The target was a tRNA-binding protein.

Target sequence: MLSWEDFKKVEMRVGTVLRASAFSEARSPAYKIEIDMGELGILKTSAQITELYNTDDLVGKQVIAVVNFPKKQIANFMSECLILGVLGDDKGVTLLTADKPVKNGSLIG

Starting nanobody, numbered sequentially along the chain: EVQLVESGGGLVQAGESLRLSCAASGSLAGAQFVGWYRQPPGKQREGVAAITLEGTIWYAESVKGRFAISKANAKNTVYLQMNSLRPEDTAVYYCKVVLGLVQYWGQGTQVTVSS

Modelled complex:
């Protein structure tokens, strides 16, 4: 059973994508992404979201990410957050966003 | 609906400076993202500099310390001051603005830096 305390352990925030580029070192198609997370700074991550988005589509988009996982080295890249998406769609992963612009780093509750 | 028009490109010598302008047909106040991108010959478009809604500024590592992005809301214009230009800065430079869920791109301005 999920508790409120368990829910609060997952720190999710809104950020704006500043840069997206091909992650050629990855074993699966993926992008390297830099995200403005406000007071948390600019965070780097990768995401397997190449089916529905090109890199131009991602730049300037607000996304939702978990920001309190331990950092993870992937090849020569340090992943610092996890972008949330809709899984199980035949078309690929669809991203979550705020339906109106919000301050970068805003907490999800 | 917003239209973006870039200007200020041209041919310059290495070490010189250029200032690019991106004039918007509407207000840039409230834009969650304004930025500059460039496409070098034979390469993919890459990010150069951006300003977010809170005024956070990002630069690509290759231009950090040489380029400066700014926004003049009263003039609905985004600028890119490019100092100490190098031949590898040669590209078509594009302005991008995001307002809400809508993305706007300019048509680009050519910058050529000769050695």
């Amino acid at each position: 059973m999920l508790s409120w305390e368990d829910f609060k352990k997952v720190e999710m925030r809104v950020g704006t994508v500043l840069r997206a580029s091909a992650f050629s070192e990855a074993r699966s198609p993926a992008y390297k992404i830099e995200i403005d997370m406000g007071e948390l700074g600019i965070l780097k991550t990768s995401a397997q979201i190449t089916e529905l988005y090109n890199t131009d589509d991602l730049v300037g988009k607000q996304v939702i990410a978990v920001v309190n996982f331990p950092k993870k080295q992937i090849a020569n890249f340090m992943s610092e957050c996890l972008i949330l998406g809709v899984l199980g769609d035949d078309k690929g992963v669809t991203l979550l966003t705020a339906d109106k612009p919000v301050k970068n780093g805003s907490l999800i509750g | 609906e917003v239209q973006l028009v870039e200007s200020g490109g041209g041919l310059v010598q290495a070490g010189e400076s250029l200032r690019l302008s991106c004039a918007a047909s509407g207000s840039l106040a409230g834009a969650q993202f304004v930025g500059w991108y460039r496409q070098p010959p034979g390469k993919q478009r890459e990010g150069v500099a951006a300003i977010t809604l809170e005024g956070t500024i990002w630069y690509a590592e290759s231009v950090k310390g040489r380029f400066a992005i700014s926004k003049a809301n009263a003039k609905n214009t985004v600028y890119l001051q490019m100092n100490s230009l190098r031949p590898e800065d040669t590209a078509v430079y594009y302005c991008k603005v995001v307002l809400g869920l809508v993305q706007y791109w300019g048509q680009g301005t050519q910058v050529t830096v000769s050695s």

Every structure here was computed rather than measured, and each statement about binding is a prediction drawn from the modelled interface.

## Glu54Arg and Thr56Ala

These two CDR2 replacements were predicted to weaken binding greatly. Binder Glu54 had hydrogen-bonded to target Asn104 and rested against Lys103, while binder Thr56 touched target Asp36. Arginine would remove a like-charge pairing with Asp36 but bring positive charge near Lys103. The mutant could not be placed reliably, so the cause stayed uncertain.

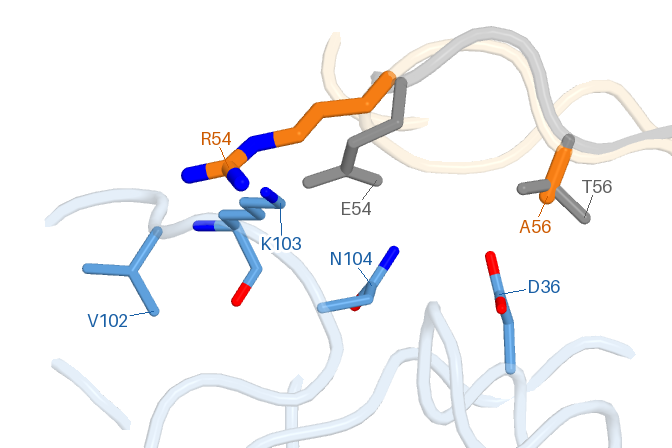
Glu54Arg and Thr56Ala laid onto the earlier pose near target Asp36, Lys103 and Asn104, with old side chains gray, new ones orange and target residues blue. These views use one predicted model apiece and draw its polar contacts as dashes; a bond that most other predictions lack is treated as absent in the text.

## Gln32Glu and Glu54Asp

Computed binding went up with this pair. In CDR1, Glu32 still lay against target Pro101 but lost glutamine's hydrogen bond to the Gly60 backbone. The shorter Asp54 kept both hydrogen bonds to target Asn104, and binder Leu101 gained contact with target Pro101. These shifts did not clearly explain the gain, but the mutant became the current lead.

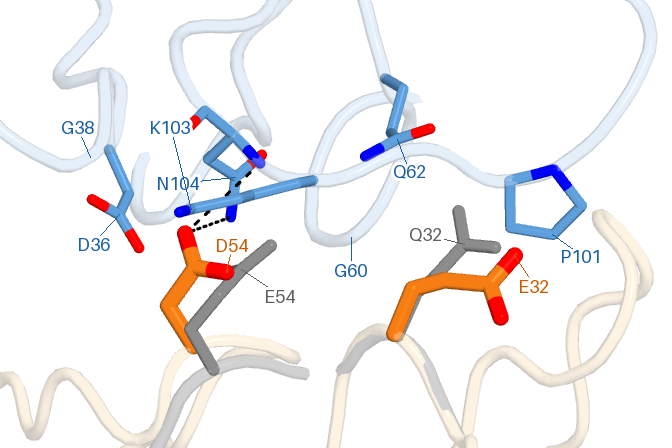
Gln32Glu and Glu54Asp with target Gly60, Pro101, Asp36 and Asn104.

## Gly100Ala

Adding a methyl group in CDR3 left computed binding essentially unchanged. Alanine, like glycine, only grazed target Pro101, and the replacement was not kept.

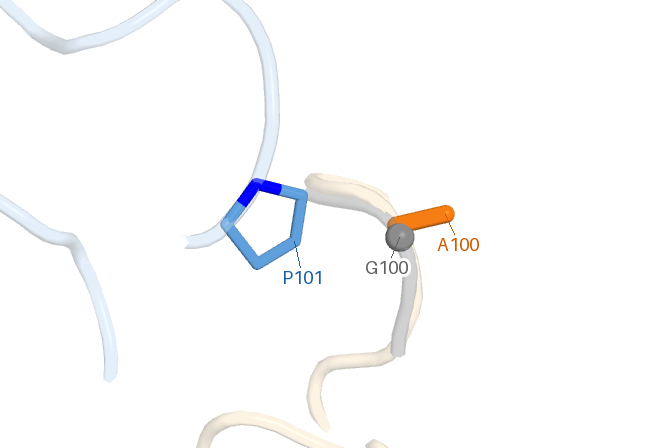
Gly100Ala beside target Pro101.

## Leu53Phe and Asp54Tyr

Two aromatic replacements in CDR2 were predicted to destabilize the complex severely. Binder Leu53 had only brushed target residues 102 to 104, whereas Asp54 hydrogen-bonded to Asn104. The rings may have crowded this target loop, but no dependable model of the complex emerged.

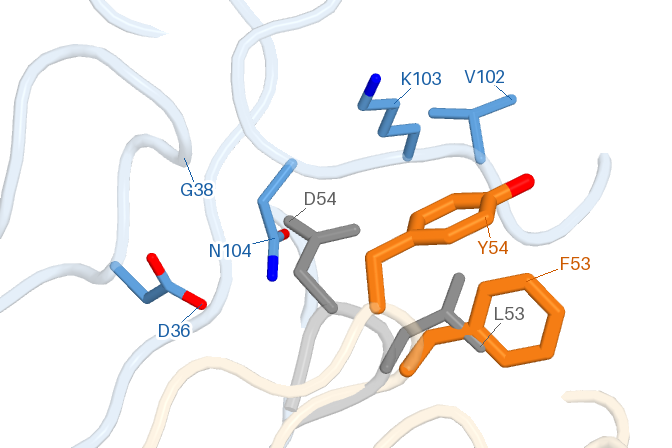
Leu53Phe and Asp54Tyr near target Val102, Lys103 and Asn104.

## Leu101Phe

This CDR3 replacement made no appreciable difference to predicted binding. Leucine had lain against target Asp99 and Pro101, and phenylalanine also reached Lys100. Elsewhere, binder Tyr37 lost its hydrogen bond to the target's Leu18 backbone. Extra hydrophobic surface brought no net benefit, so leucine stayed.

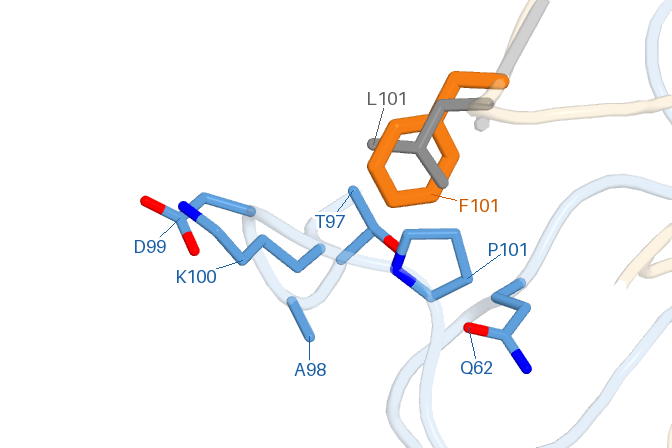
Leu101Phe with target Asp99, Lys100 and Pro101.

## Gly100Leu

Leucine at binder position 100 was predicted to weaken binding. It made only the same glancing contact with target Pro101, so the contacts did not explain the loss. Since alanine was tolerated, the larger side chain may have disturbed the CDR3 loop.

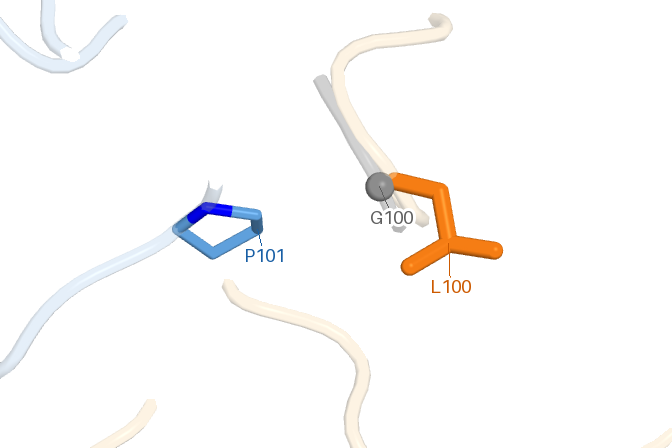
Gly100Leu beside target Pro101.

## Phe33Tyr and Lys96Asn

Computed binding fell sharply with these replacements, and the mutant's position on the target was uncertain. In CDR1, Phe33 had lain against target Gly60. In CDR3, Lys96 had hydrogen-bonded to the backbone of target Asp56 and Val59. Asparagine may be too short for those bonds, or tyrosine's hydroxyl may fit poorly.

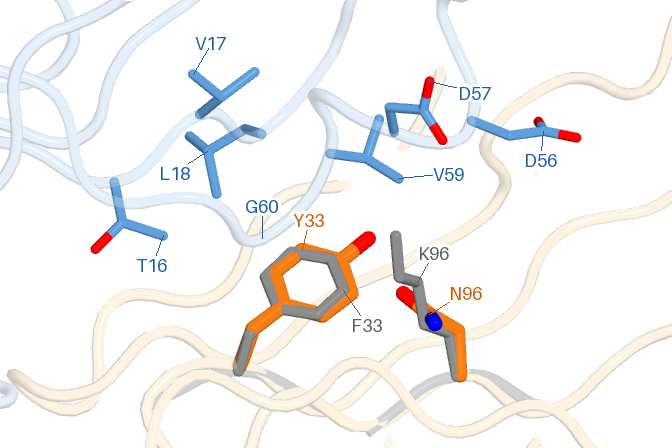
Phe33Tyr and Lys96Asn laid onto the earlier pose near target Asp56, Val59 and Gly60.

## Gln103Asn

Shortening this CDR3 side chain was predicted to destabilize the complex. Glutamine had hydrogen-bonded to the backbone of target Asp57, while asparagine merely skimmed Val59. The amide was the same but probably could no longer reach, and a new contact between binder Thr52 and target Leu18 did not compensate.

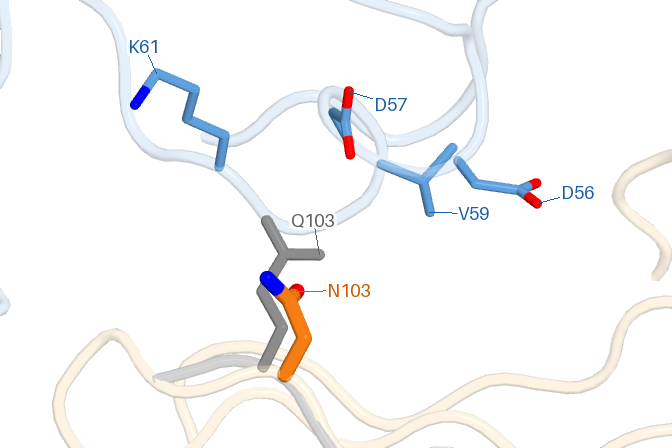
Gln103Asn with target Asp57 and Val59.

## Asp54Tyr

On its own, Asp54Tyr was predicted to weaken binding greatly, again with no trustworthy placement. It was therefore enough to produce the earlier loss without Leu53Phe. A bulky ring probably could not reproduce the carboxylate's hydrogen bonds to target Asn104.

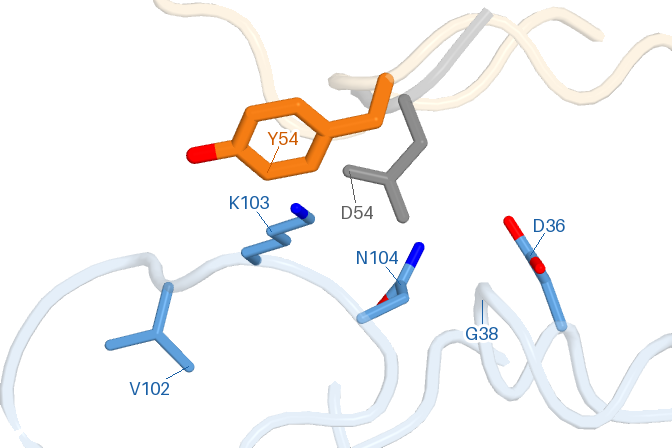
Asp54Tyr near target Asp36, Lys103 and Asn104.

## Asp54Glu and Gly100Ala

Computed binding held steady with this pair, which was not kept. Glu54 preserved the bonds to target Asn104 and leaned on Lys103, Ala100 stayed marginal, and binder Thr56 lost a hydrogen bond to target Asp36. Either acid seemed to suit position 54, hinting that Gln32Glu had mattered more in the earlier gain.

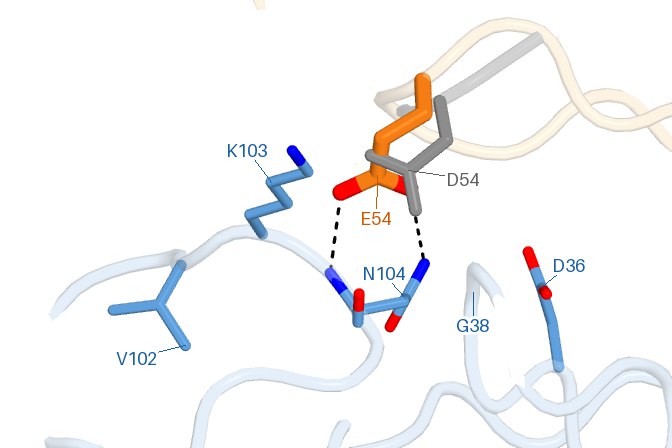
Asp54Glu with target Asp36, Lys103 and Asn104.

## Glu32Asn and Thr52Gly

Together, these were predicted to destabilize the complex severely. Binder Glu32 had touched target Pro101, while Thr52 in CDR2 had nestled against target Thr16 and hydrogen-bonded to Asp36. Glycine has no side chain for either job, a plausible cause, though neither replacement was tested alone and the modelled complex was unreliable.

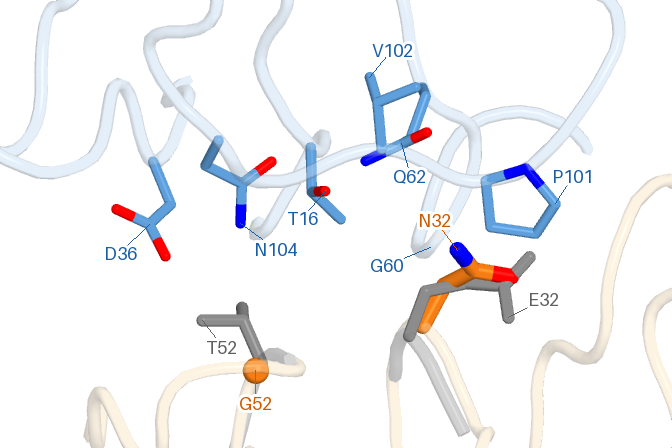
Glu32Asn and Thr52Gly laid onto the earlier pose near target Thr16, Asp36 and Pro101.

## Thr52Lys and Asp54His

Computed binding dropped steeply with these CDR2 replacements, and no convincing binding position was found. Lysine could in principle pair with target Asp36, but it is much longer than the threonine that had bonded there. Histidine displaced the acid that had engaged target Asn104. Either could have disrupted the fit.

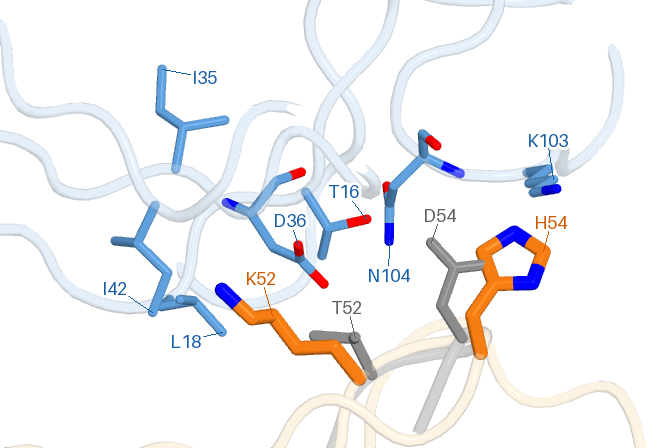
Thr52Lys and Asp54His laid onto the earlier pose near target Thr16, Asp36 and Asn104.

## Leu101Arg

Arginine at binder position 101 was predicted to strengthen binding. It kept leucine's contact with target Pro101 and added hydrogen bonds to Gln62 and the backbone of Ala98 and Lys100. Unlike leucine or phenylalanine, it could satisfy exposed polar groups along this loop, which probably explained the gain. This mutant became the current lead.

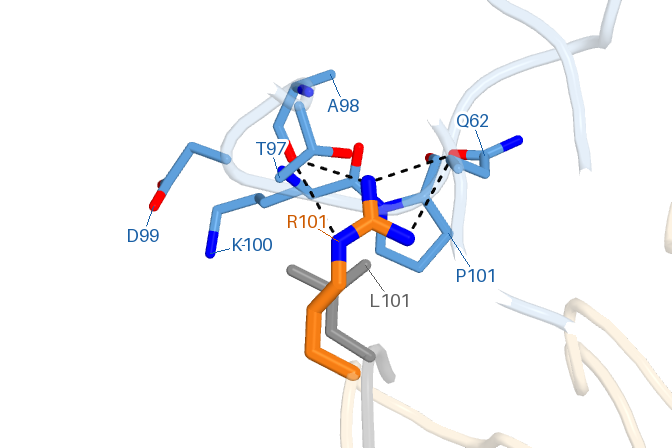
Leu101Arg with target Gln62, Ala98, Lys100 and Pro101.

## Ile57Leu and Arg101His

This pair left computed binding about level with the current lead, which was retained. Binder position 57 in CDR2 made no lasting target contact with either residue. His101 kept the bond to the target's Ala98 backbone and the contact with Pro101, while binder Glu32 gained contact with target Gln62. Arginine's full set of bonds was apparently not essential.

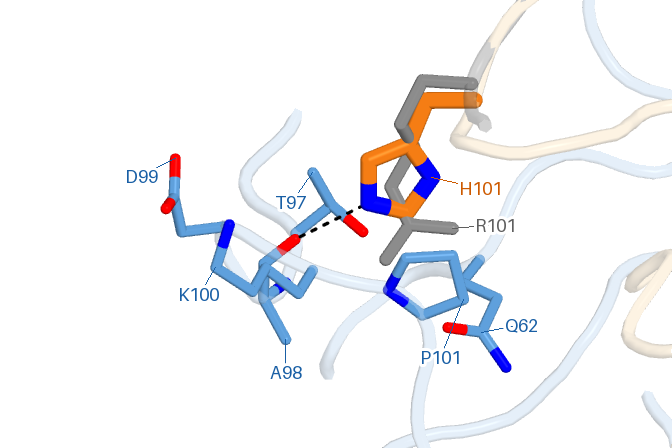
Arg101His with target Gln62, Ala98, Lys100 and Pro101.

## Gly100Ala alongside Arg101

Retested on the current lead, Gly100Ala again had no notable effect on predicted binding. Glycine had skimmed target Pro101, and alanine made no persistent contact, so glycine stayed.

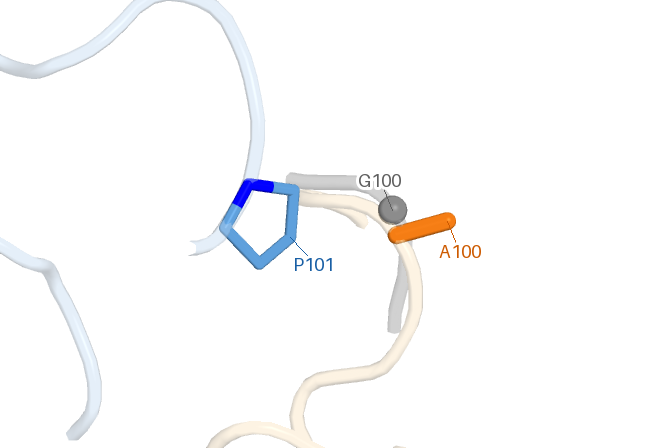
Gly100Ala near target Pro101.

## Phe33Leu and Gly100Ala

This combination was predicted to stabilize the complex, and both replacements were kept. Leu33 lay against target Val59 and Gly60, as phenylalanine had, and Ala100 grazed target Pro101. Binder Glu32 gained contact with target Gln62, while binder Thr56 lost its hydrogen bond to target Asp36. Because Gly100Ala alone had been neutral, Phe33Leu probably drove the gain, perhaps through an easier fit, though the contacts did not show why.

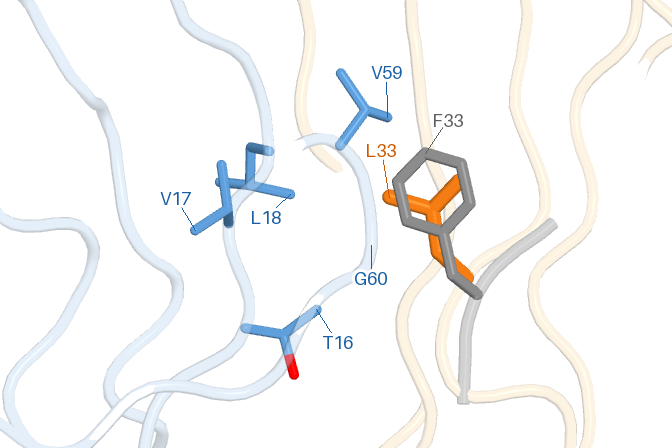
Phe33Leu with target Val59 and Gly60.

## What the predictions favored

The last mutant was the best overall, with a confidently modelled interface and far stronger predicted binding than the starting nanobody. It carried Gln32Glu, Phe33Leu, Glu54Asp, Gly100Ala and Leu101Arg.

Final sequence: EVQLVESGGGLVQAGESLRLSCAASGSLAGAELVGWYRQPPGKQREGVAAITLDGTIWYAESVKGRFAISKANAKNTVYLQMNSLRPEDTAVYYCKVVLARVQYWGQGTQVTVSS

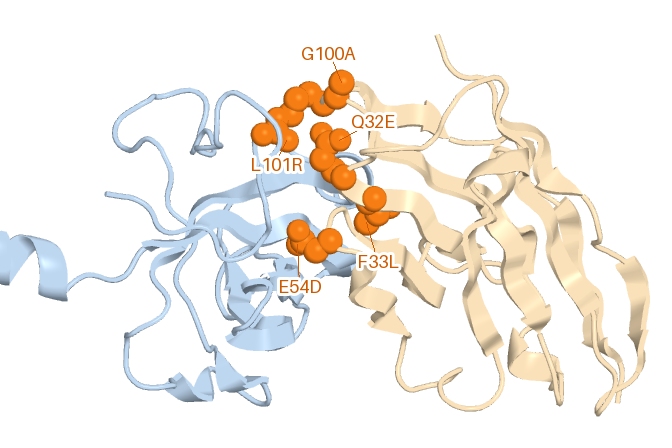
The final complex, with the target pale blue, the binder pale orange and side chains that differ from the start shown as orange spheres.

In CDR2, the predictions favored an acid at position 54 to hydrogen-bond with target Asn104, despite nearby Asp36, and retained the compact Thr52 against target Thr16 and Asp36. In CDR1, they favored Glu32 beside target Pro101 and the modestly sized, hydrophobic Leu33 over target Val59 and Gly60.

In CDR3, the preferred side chains were polar and able to reach the target backbone: arginine, or possibly histidine, at 101 for Ala98, Gln103 for Asp57, and Lys96 for Asp56 and Val59. The binder's Tyr37, Trp58, Val98, Trp105 and Arg45, which formed a salt bridge with target Asp56, also carried the interface but were never varied.

The predictions argued against tyrosine at binder position 54, leucine at 100 and a shortened amide at 103. Arginine or histidine at 54, glycine or lysine at 52, Asn32, Tyr33, Ala56 and Asn96 also deserve caution, although each was seen only in a pair.